The target is the manganese transport regulator from Bacillaceae.

Target sequence: MASPSEEKYLEEIYYAVLKNGYTSVTEMAISLNVSVSSVTKMVQKLSKEGYLYYKRYEKIRMTEKGLLKGETLAYNHQILEEFFHLIELDKDQIPQEVANIEYHISGNAVSKIRDFISKEKYEVN

Starting minibinder sequence: SPLTKEEMRKKIREKKAERNKMTKEYLAAKKASGESPGDNPKLRKMLDDIEAIVTERMRLKDMLEAATGGEDDEELSDDDDFQ

Co-folded model of the target and the binder:
């Protein structure tokens, strides 16, 4: 099971891989605002756990397991953003509130939130 | 001829400074455009140039570690923050 810290990396890697097919230790270090050595250690660990293809000095790519996990994390992020928007949380607060909970919420809870969102949109019109 | 340990240390320091300067330029360009490297070839190239420097610096650190036997060294223990 990926930890919250691992999931933060996997989600960020997923967004970059969707656009380019790969990412790099450099891109992740800049976007996550962490050191190159911290990224290197984490991506080596995630590779060992079967989420990434990574060799030192080379680009980062995702395995099928990594892509599925990244897709789930991105979906959870989207559902939480939609939920906070629906309940009229101030727009500039939403990114931080999603970040506070997105790696600590279960798939079942996200599913229930999604069902609630769908019902509210239907009932509004 | 092979690099001495002190030549490796100097290059490691120089590459950190170069990387940090280029990263500041990249972040400024990214902010000004509001785009990502996936959408903007200039940003992609800037990021690739930074990555080349990061990779070279990693190779130099690995060479220095091998040459020193993994002993404590200022350049090996350097924090890799982008400051």
């Amino acid at each position: 099971m990926a930890s919250p810290s691992e999931e933060k990396y996997l989600e960020e890697i997923y967004y970059a891989v969707l656009k380019n097919g790969y990412t790099s230790v450099t891109e992740m270090a800049i976007s996550l605002n962490v050191s190159v050595s911290s990224v290197t250690k984490m991506v080596q660990k995630l590779s060992k756990e079967g989420y990434l293809y990574y060799k030192r000095y080379e680009k980062i790519r995702m395995t099928e397991k990594g892509l599925l996990k990244g897709e789930t994390l991105a979906y959870n992020h989207q559902i939480l953003e939609e939920f906070f928007h629906l309940i009229e949380l101030d727009k500039d607060q939403i990114p931080q509130e999603v970040a506070n909970i997105e790696y600590h919420i279960s798939g079942n809870a996200v599913s229930k939130i999604r069902d609630f969102i769908s019902k509210e949109k239907y009932e509004v019109n | 001829s092979p690099l001495t340990k002190e030549e490796m240390r100097k290059k490691i320091r120089e590459k950190k400074a170069e990387r940090n300067k280029m990263t500041k330029e990249y972040l400024a360009a990214k902010k000004a455009s509001g785009e990502s490297p996936g959408d903007n070839p200039k940003l992609r190239k800037m990021l690739d140039d930074i990555e080349a420097i990061v990779t070279e610096r990693m190779r130099l650190k690995d060479m220095l570690e091998a040459a020193t036997g993994g002993e404590d060294d200022e350049e090996l223990s350097d924090d890799d923050d982008f400051q």

None of these binders has been made or assayed, so every structure and binding effect is a prediction.

## Candidate 1

Mutating the binder's tyrosine 26 to tryptophan is predicted to be harmless. Both rings rest against target Ile30 from helix 1, and the larger one finds no additional partner. The starting design remains the reference, the best design so far, on which each candidate is built and against which it is judged.

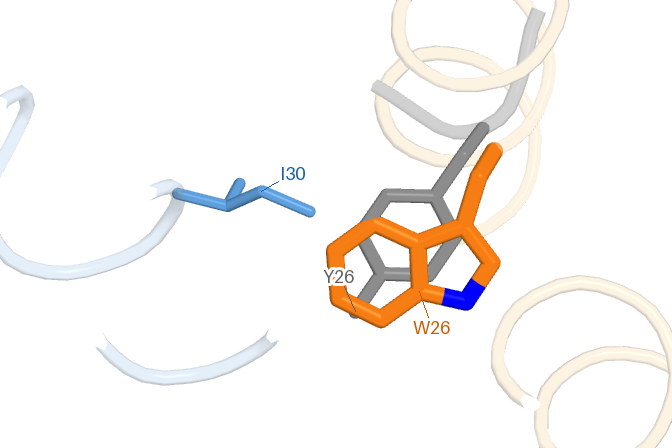
Binder tyrosine 26 to tryptophan beside target Ile30, with the old side chain in gray, the new one in orange and the target in blue. Dashes in these pictures mark polar contacts in a single prediction; the text counts only contacts that most of the models share.

## Candidate 2

Three binder mutations, tyrosine 26 to phenylalanine, leucine 47 to isoleucine and threonine 55 to methionine, leave computed binding about level. Phe26 keeps the contact with target Ile30, and Met55, in helix 2, keeps that with target Tyr57. Where Leu47 lies against target Glu27, Ile47 only grazes target Thr26, Glu27 and Ile30. Binder Arg44 gains a salt bridge to target Glu27, perhaps offsetting the looser fit. The reference stays.

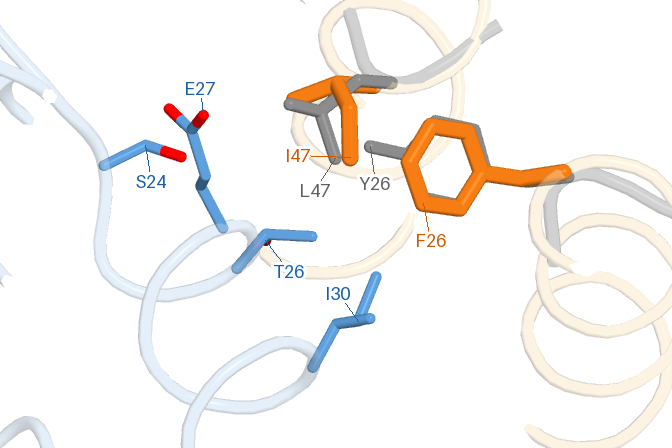
Leucine 47 to isoleucine and tyrosine 26 to phenylalanine, with target Ser24, Thr26, Glu27 and Ile30.

## Candidate 3

On its own, tyrosine 26 to phenylalanine is predicted to be harmless. The binder's ring still meets target Ile30, which suggests that this hydrophobic contact has no need of the hydroxyl. The mutation is not kept.

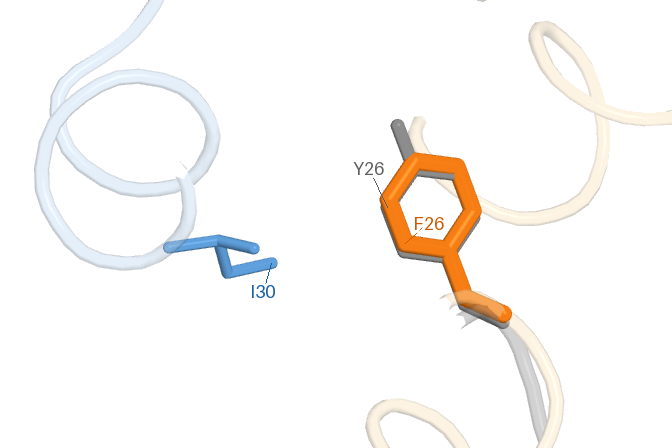
Tyrosine 26 to phenylalanine next to target Ile30.

## Candidate 4

With arginine 59 to tyrosine, aspartate 62 to histidine and phenylalanine 82 to isoleucine, computed binding goes down sharply. In the reference, binder Arg59 leans on target Tyr57, while binder Asp62 hydrogen-bonds to that tyrosine and pairs with target Arg56. Neither replacement holds a steady contact, and binder Val54, Thr55 and Met58 lose contacts too.

In the binder's tail, Phe82 covers target Ala29, Ile30 and Val36, whereas Ile82 reaches only Ile30. Both helix 2 and the tail appear to loosen, so no single mutation can be blamed. All are dropped.

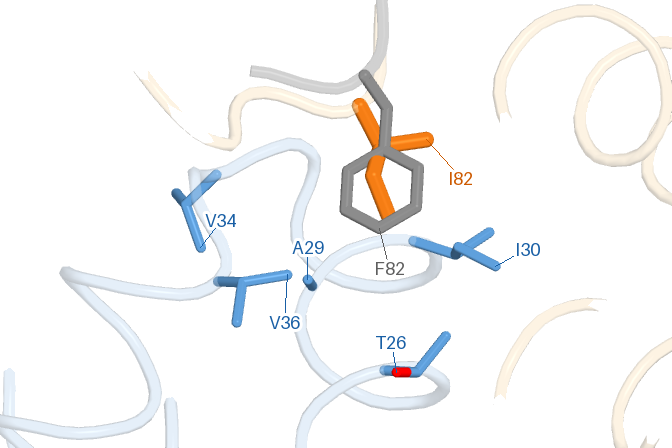
Phenylalanine 82 to isoleucine among target Thr26, Ala29, Ile30, Val34 and Val36.

## Candidate 5

The combination of leucine 27 to methionine, arginine 44 to methionine and phenylalanine 82 to valine is predicted to be harmful. Binder Met27 still meets target Ile30, but Met44 only brushes target Asn20, to which the arginine makes a hydrogen bond. Binder Val82 has no lasting hold on the target, plausibly because it is too short to reach the hydrophobic patch. Either loss could matter, and the reference is unchanged.

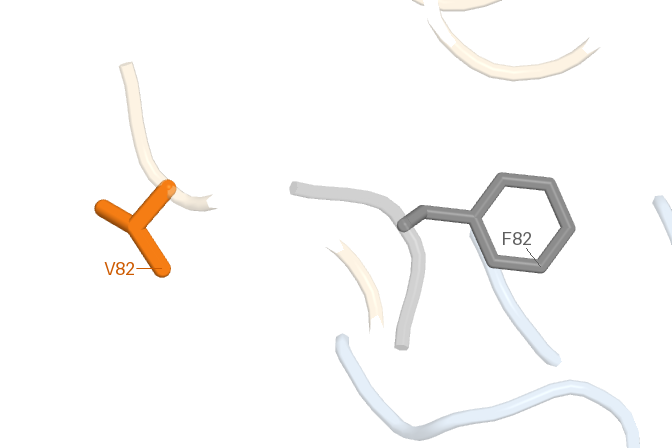
Phenylalanine 82 to valine, with the old binder laid onto the new pose and no target residue near enough to draw.

## Candidate 6

Changing aspartate 81 to proline in the binder's tail is predicted to be helpful. The aspartate merely skims target Ser35, while the proline settles against target Asn33 and Val34. Nearby, binder Asp79 gains hydrogen bonds to target Ser35 and the backbone of Ser37, although binder Asp80 leaves target Val36. Proline restricts the backbone, and may hold this loop in a shape that suits the surface. This candidate becomes the reference.

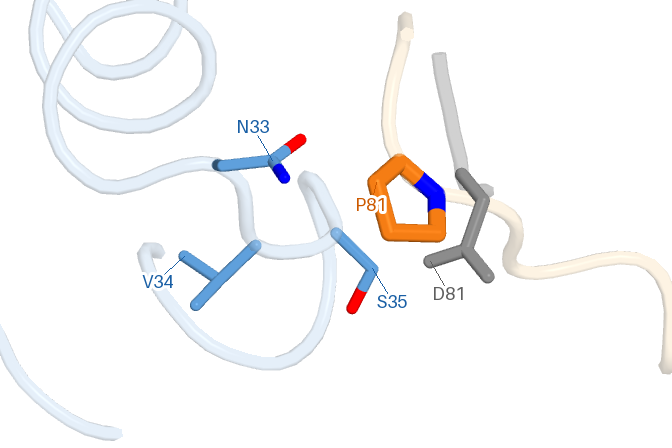
Aspartate 81 to proline alongside target Asn33, Val34 and Ser35.

## Candidate 7

Tyrosine 26 to phenylalanine, arginine 44 to leucine and aspartate 80 to glutamate together make little difference to computed binding. In the new reference, binder Arg44 sits near the like charge of target Lys59. Leucine removes that pairing but offers only a faint touch on target Asn20. Binder Phe26 stays on target Ile30, and Glu80 is as marginal to target Ser35 as the aspartate. None is carried forward.

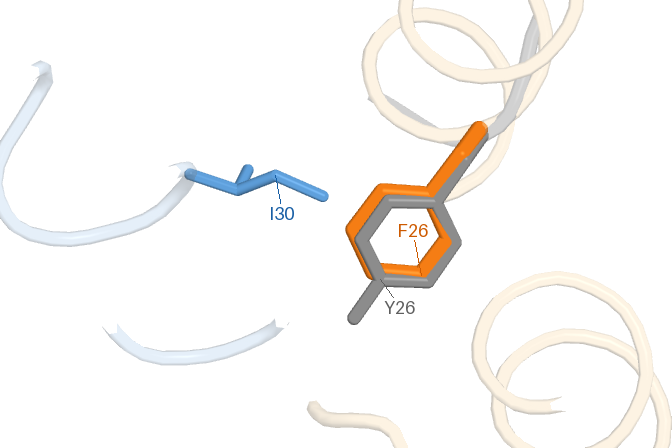
Tyrosine 26 to phenylalanine, shown with target Ile30.

## Candidate 8

Combining serine 36 to threonine, leucine 47 to methionine and glutamate 51 to lysine is predicted to be very harmful. Binder Thr36 gains a hydrogen bond to target Lys19, and Met47 adds contact with target Ile30. However, binder Lys51 keeps only target Thr26, losing the glutamate's contact with target Ser24 and its salt bridge to Lys59. The pose shifts, and binder Tyr26 and Leu27 come off target Ile30. Reversing a charge beside a lysine is a likely cause, though it is not tested alone. The reference stands.

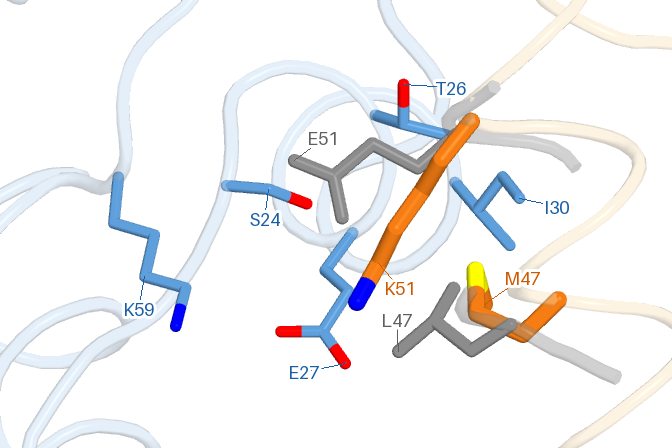
Glutamate 51 to lysine and leucine 47 to methionine, with target Ser24, Thr26, Glu27, Ile30 and Lys59.

## Candidate 9

With glutamate 51 to aspartate, threonine 55 to valine and phenylalanine 82 to leucine, computed binding goes up. Binder Asp51 retains the salt bridge to target Lys59 and adds a hydrogen bond to target Thr26. Binder Val55 stays against target Tyr57, and Leu82 meets target Thr26 as well as Ala29, Ile30 and Val36.

Elsewhere, binder Arg44 pairs with target Glu27, and binder Asp48 bonds to target Tyr22 and Lys59, while some hydrophobic contact from binder Leu27, Ile50 and Met58 is lost. The shorter acid may let helix 2 settle into a richer polar network, but the gain belongs to the set. All three mutations enter the reference.

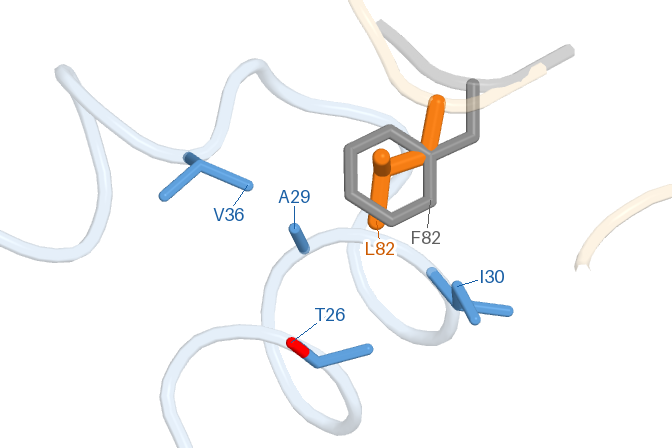
Phenylalanine 82 to leucine among target Thr26, Ala29, Ile30 and Val36.

## Candidate 10

Valine 55 to isoleucine is predicted to be harmless. Either branched side chain on the binder lies against target Tyr57, and the extra carbon brings no new contact. Valine stays.

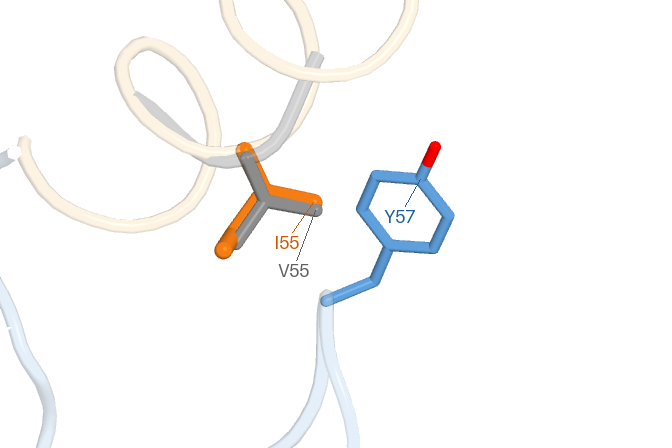
Valine 55 to isoleucine beside target Tyr57.

## Candidate 11

After threonine 23 to valine, valine 55 to isoleucine and arginine 59 to lysine, computed binding holds about steady. Binder position 23, in helix 1, still touches target Ile30, and binder positions 55 and 59 still touch target Tyr57. Each swap roughly conserves shape or charge, which probably explains the tolerance. The reference is retained.

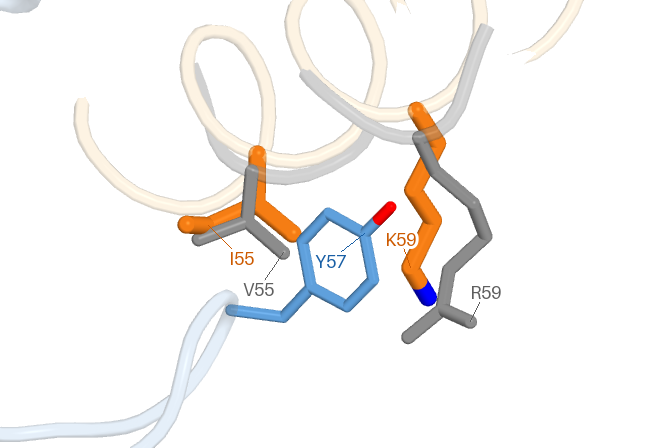
Valine 55 to isoleucine and arginine 59 to lysine, with target Tyr57.

## Candidate 12

The single mutation aspartate 51 to isoleucine is predicted to be harmful. Isoleucine still fits against target Ser24 and Thr26, but cannot supply the hydrogen bond to Thr26 or the salt bridge to target Lys59. Binder Arg44 and Asp48 lose their polar links as well, and regained hydrophobic contacts from binder Leu27 and Met58 do not compensate. Asp51 seems to organize the network around it, and it stays.

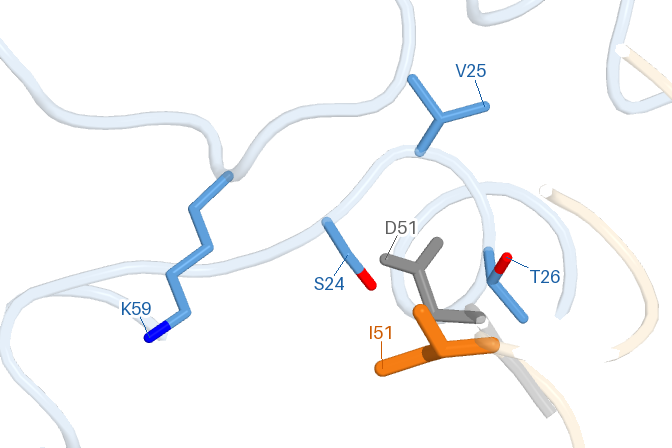
Aspartate 51 to isoleucine near target Ser24, Val25, Thr26 and Lys59.

## Candidate 13

Arginine 59 to valine leaves computed binding essentially unchanged. The small, neutral side chain still reaches target Tyr57, suggesting that this binder position does not need a positive charge. The reference keeps arginine.

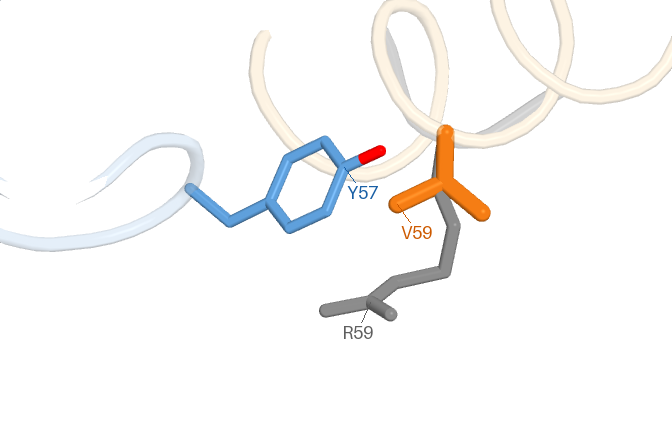
Arginine 59 to valine next to target Tyr57.

## Candidate 14

Together, leucine 47 to isoleucine, methionine 63 to glutamine and serine 77 to asparagine are predicted to be harmless. Binder Ile47 preserves the contact with target Glu27, and binder positions 63 and 77 have no stable partner on the target before or after. Binder Arg44 picks up target Tyr22 without evident benefit, and nothing is adopted.

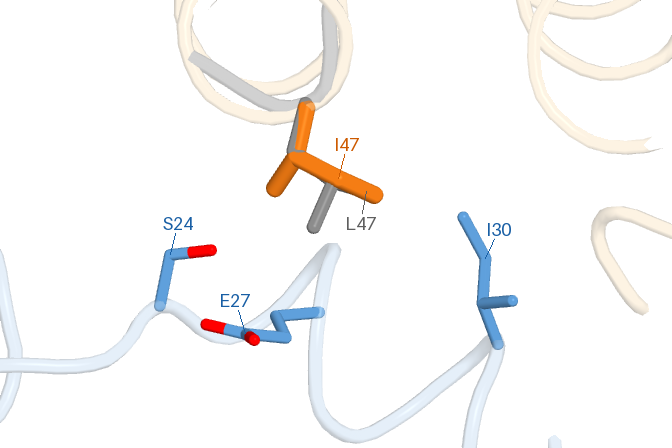
Leucine 47 to isoleucine, with target Ser24, Glu27 and Ile30.

## Candidate 15

When arginine 59 to lysine is made alone, computed binding hardly moves. Lysine keeps both the charge and the contact with target Tyr57. Binder Leu82 slips off target Ala29, apparently at little cost. The reference does not change.

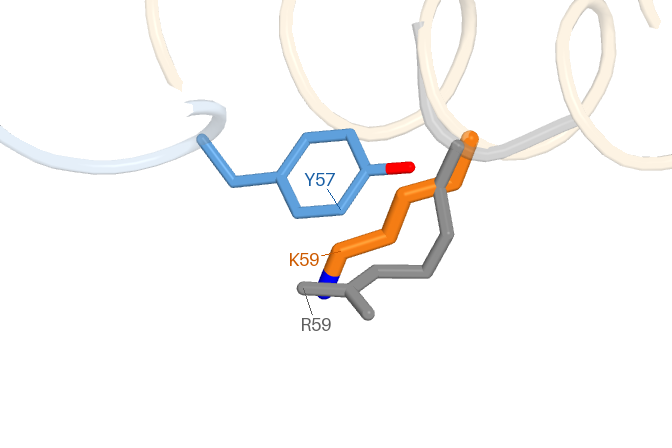
Arginine 59 to lysine beside target Tyr57.

## Candidate 16

Aspartate 51 to glutamate, proline 81 to aspartate and leucine 82 to phenylalanine restore three starting residues, and computed binding goes down. Binder Glu51 hydrogen-bonds to target Thr26 but here lacks the salt bridge to target Lys59, and binder Asp48 loses its bond to target Tyr22. Binder Phe82 covers the same patch as leucine.

Binder Pro81 only grazes target Val34 and Ser35 in this reference, and Asp81 grazes just Ser35, so any cost there may lie in loop shape. The effects cannot be separated in this candidate, which is set aside.

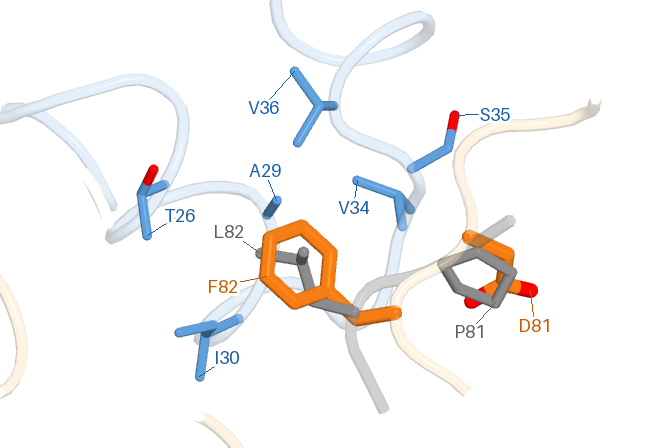
Leucine 82 to phenylalanine and proline 81 to aspartate, with target Thr26, Ala29, Ile30, Val34, Ser35 and Val36.

## Candidate 17

By itself, leucine 82 to phenylalanine is predicted to be harmless. Both binder side chains nestle among target Thr26, Ala29, Ile30 and Val36. This points to binder position 51, position 81 or both as the source of the previous drop. Leucine remains.

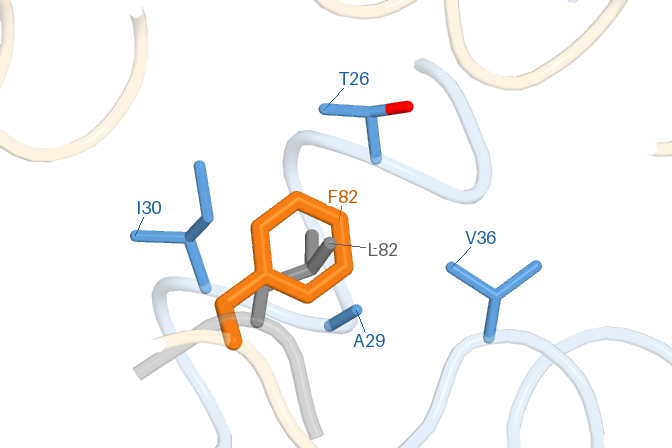
Leucine 82 to phenylalanine among target Thr26, Ala29, Ile30 and Val36.

## Candidate 18

With alanine 52 to tyrosine, isoleucine 53 to valine and leucine 82 to phenylalanine, computed binding stays about the same. Binder positions 52 and 53 are in helix 2 but do not engage the target in either form, and Phe82 again matches the leucine's contacts. The reference carries on.

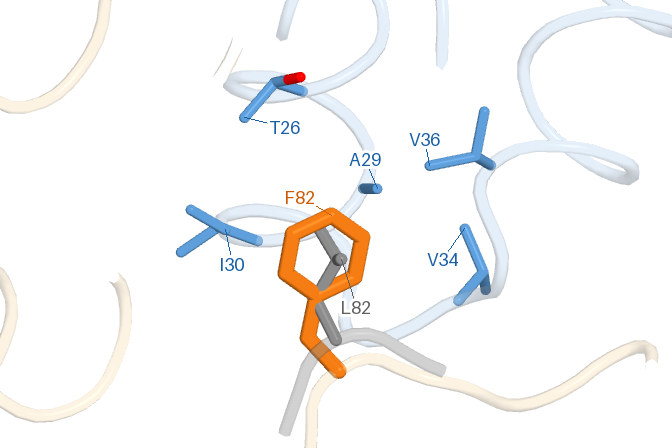
Leucine 82 to phenylalanine, with target Thr26, Ala29, Ile30, Val34 and Val36.

## Candidate 19

The set of arginine 44 to proline, valine 55 to isoleucine and aspartate 80 to tyrosine is predicted to be harmful. Binder Pro44 gives up the salt bridge to target Glu27, while Ile55 stays on target Tyr57. Binder Tyr80 trades a light touch on target Ser35 for equally light ones across the hydrophobic patch.

The pose shifts: binder Asp78 gains contacts, but binder Asp39, Asp48 and Asp51 part from target Lys19, Tyr22 and Ser24, respectively. Proline may disturb helix 2, or tyrosine may redirect the tail; isoleucine is less suspect, being tolerated alone. None is kept.

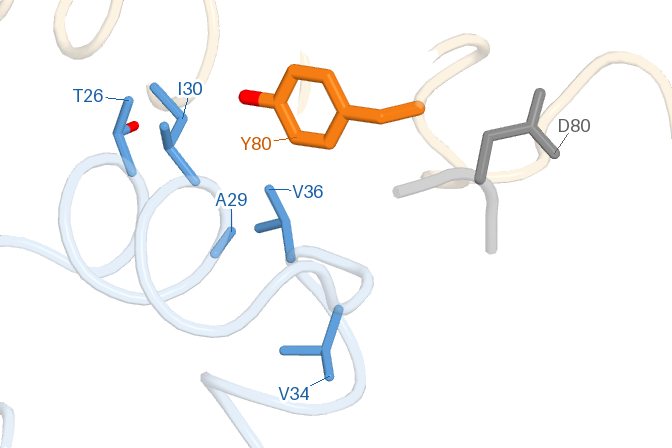
Aspartate 80 to tyrosine, with the old binder laid onto the new pose, near target Thr26, Ala29, Ile30, Val34 and Val36.

## The resulting design

Candidate 9 is the best overall, carrying glutamate 51 to aspartate, threonine 55 to valine, aspartate 81 to proline and phenylalanine 82 to leucine. Its computed binding is far above that of the start, and its interface is predicted with confidence.

Final sequence: SPLTKEEMRKKIREKKAERNKMTKEYLAAKKASGESPGDNPKLRKMLDDIDAIVVERMRLKDMLEAATGGEDDEELSDDDPLQ

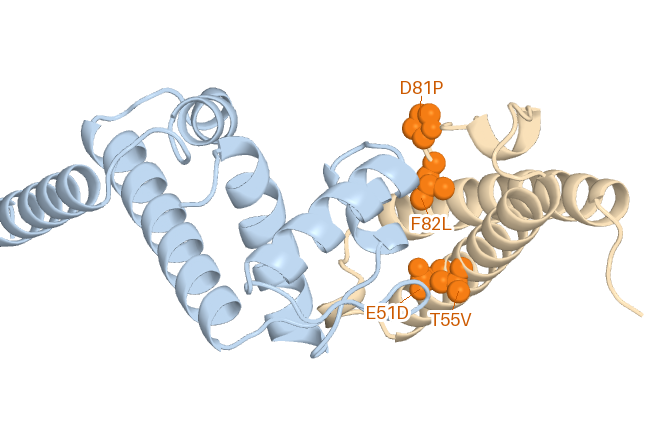
The whole final complex, with the target in pale blue, the binder in pale orange and side chains that differ from the start as orange spheres.

## What this target wants

The predictions favor a binder that offers acids to the target's basic residues. Binder Asp51 has the clearest support, linking target Thr26 and Lys59. Around it, binder Asp48 engages target Tyr22 and Lys59, binder Asp39 meets target Lys19, and binder Asp62 meets target Arg56 and Tyr57. Binder Arg44 supplies the opposite charge for target Glu27. These surrounding residues are not tested singly.

In the binder's tail, the models favor proline at 81, with Asp79 hydrogen-bonding to target Ser35 and Ser37, and leucine or phenylalanine at 82 to cover target Thr26, Ala29, Ile30 and Val36. Binder Ile50, Val54 and Met58 add nonpolar contact along helix 2. Other binder positions are more forgiving: 26 accepts each aromatic ring tried, 47 takes leucine or isoleucine, 55 takes valine or isoleucine, and 59 takes arginine, lysine or valine.

The predictions argue most directly against replacing the acid at binder position 51 with a hydrophobic residue. Lysine at 51, valine or isoleucine at 82, proline at 44, tyrosine at 59 or 80 and histidine at 62 also look best avoided, though each appears only alongside other mutations.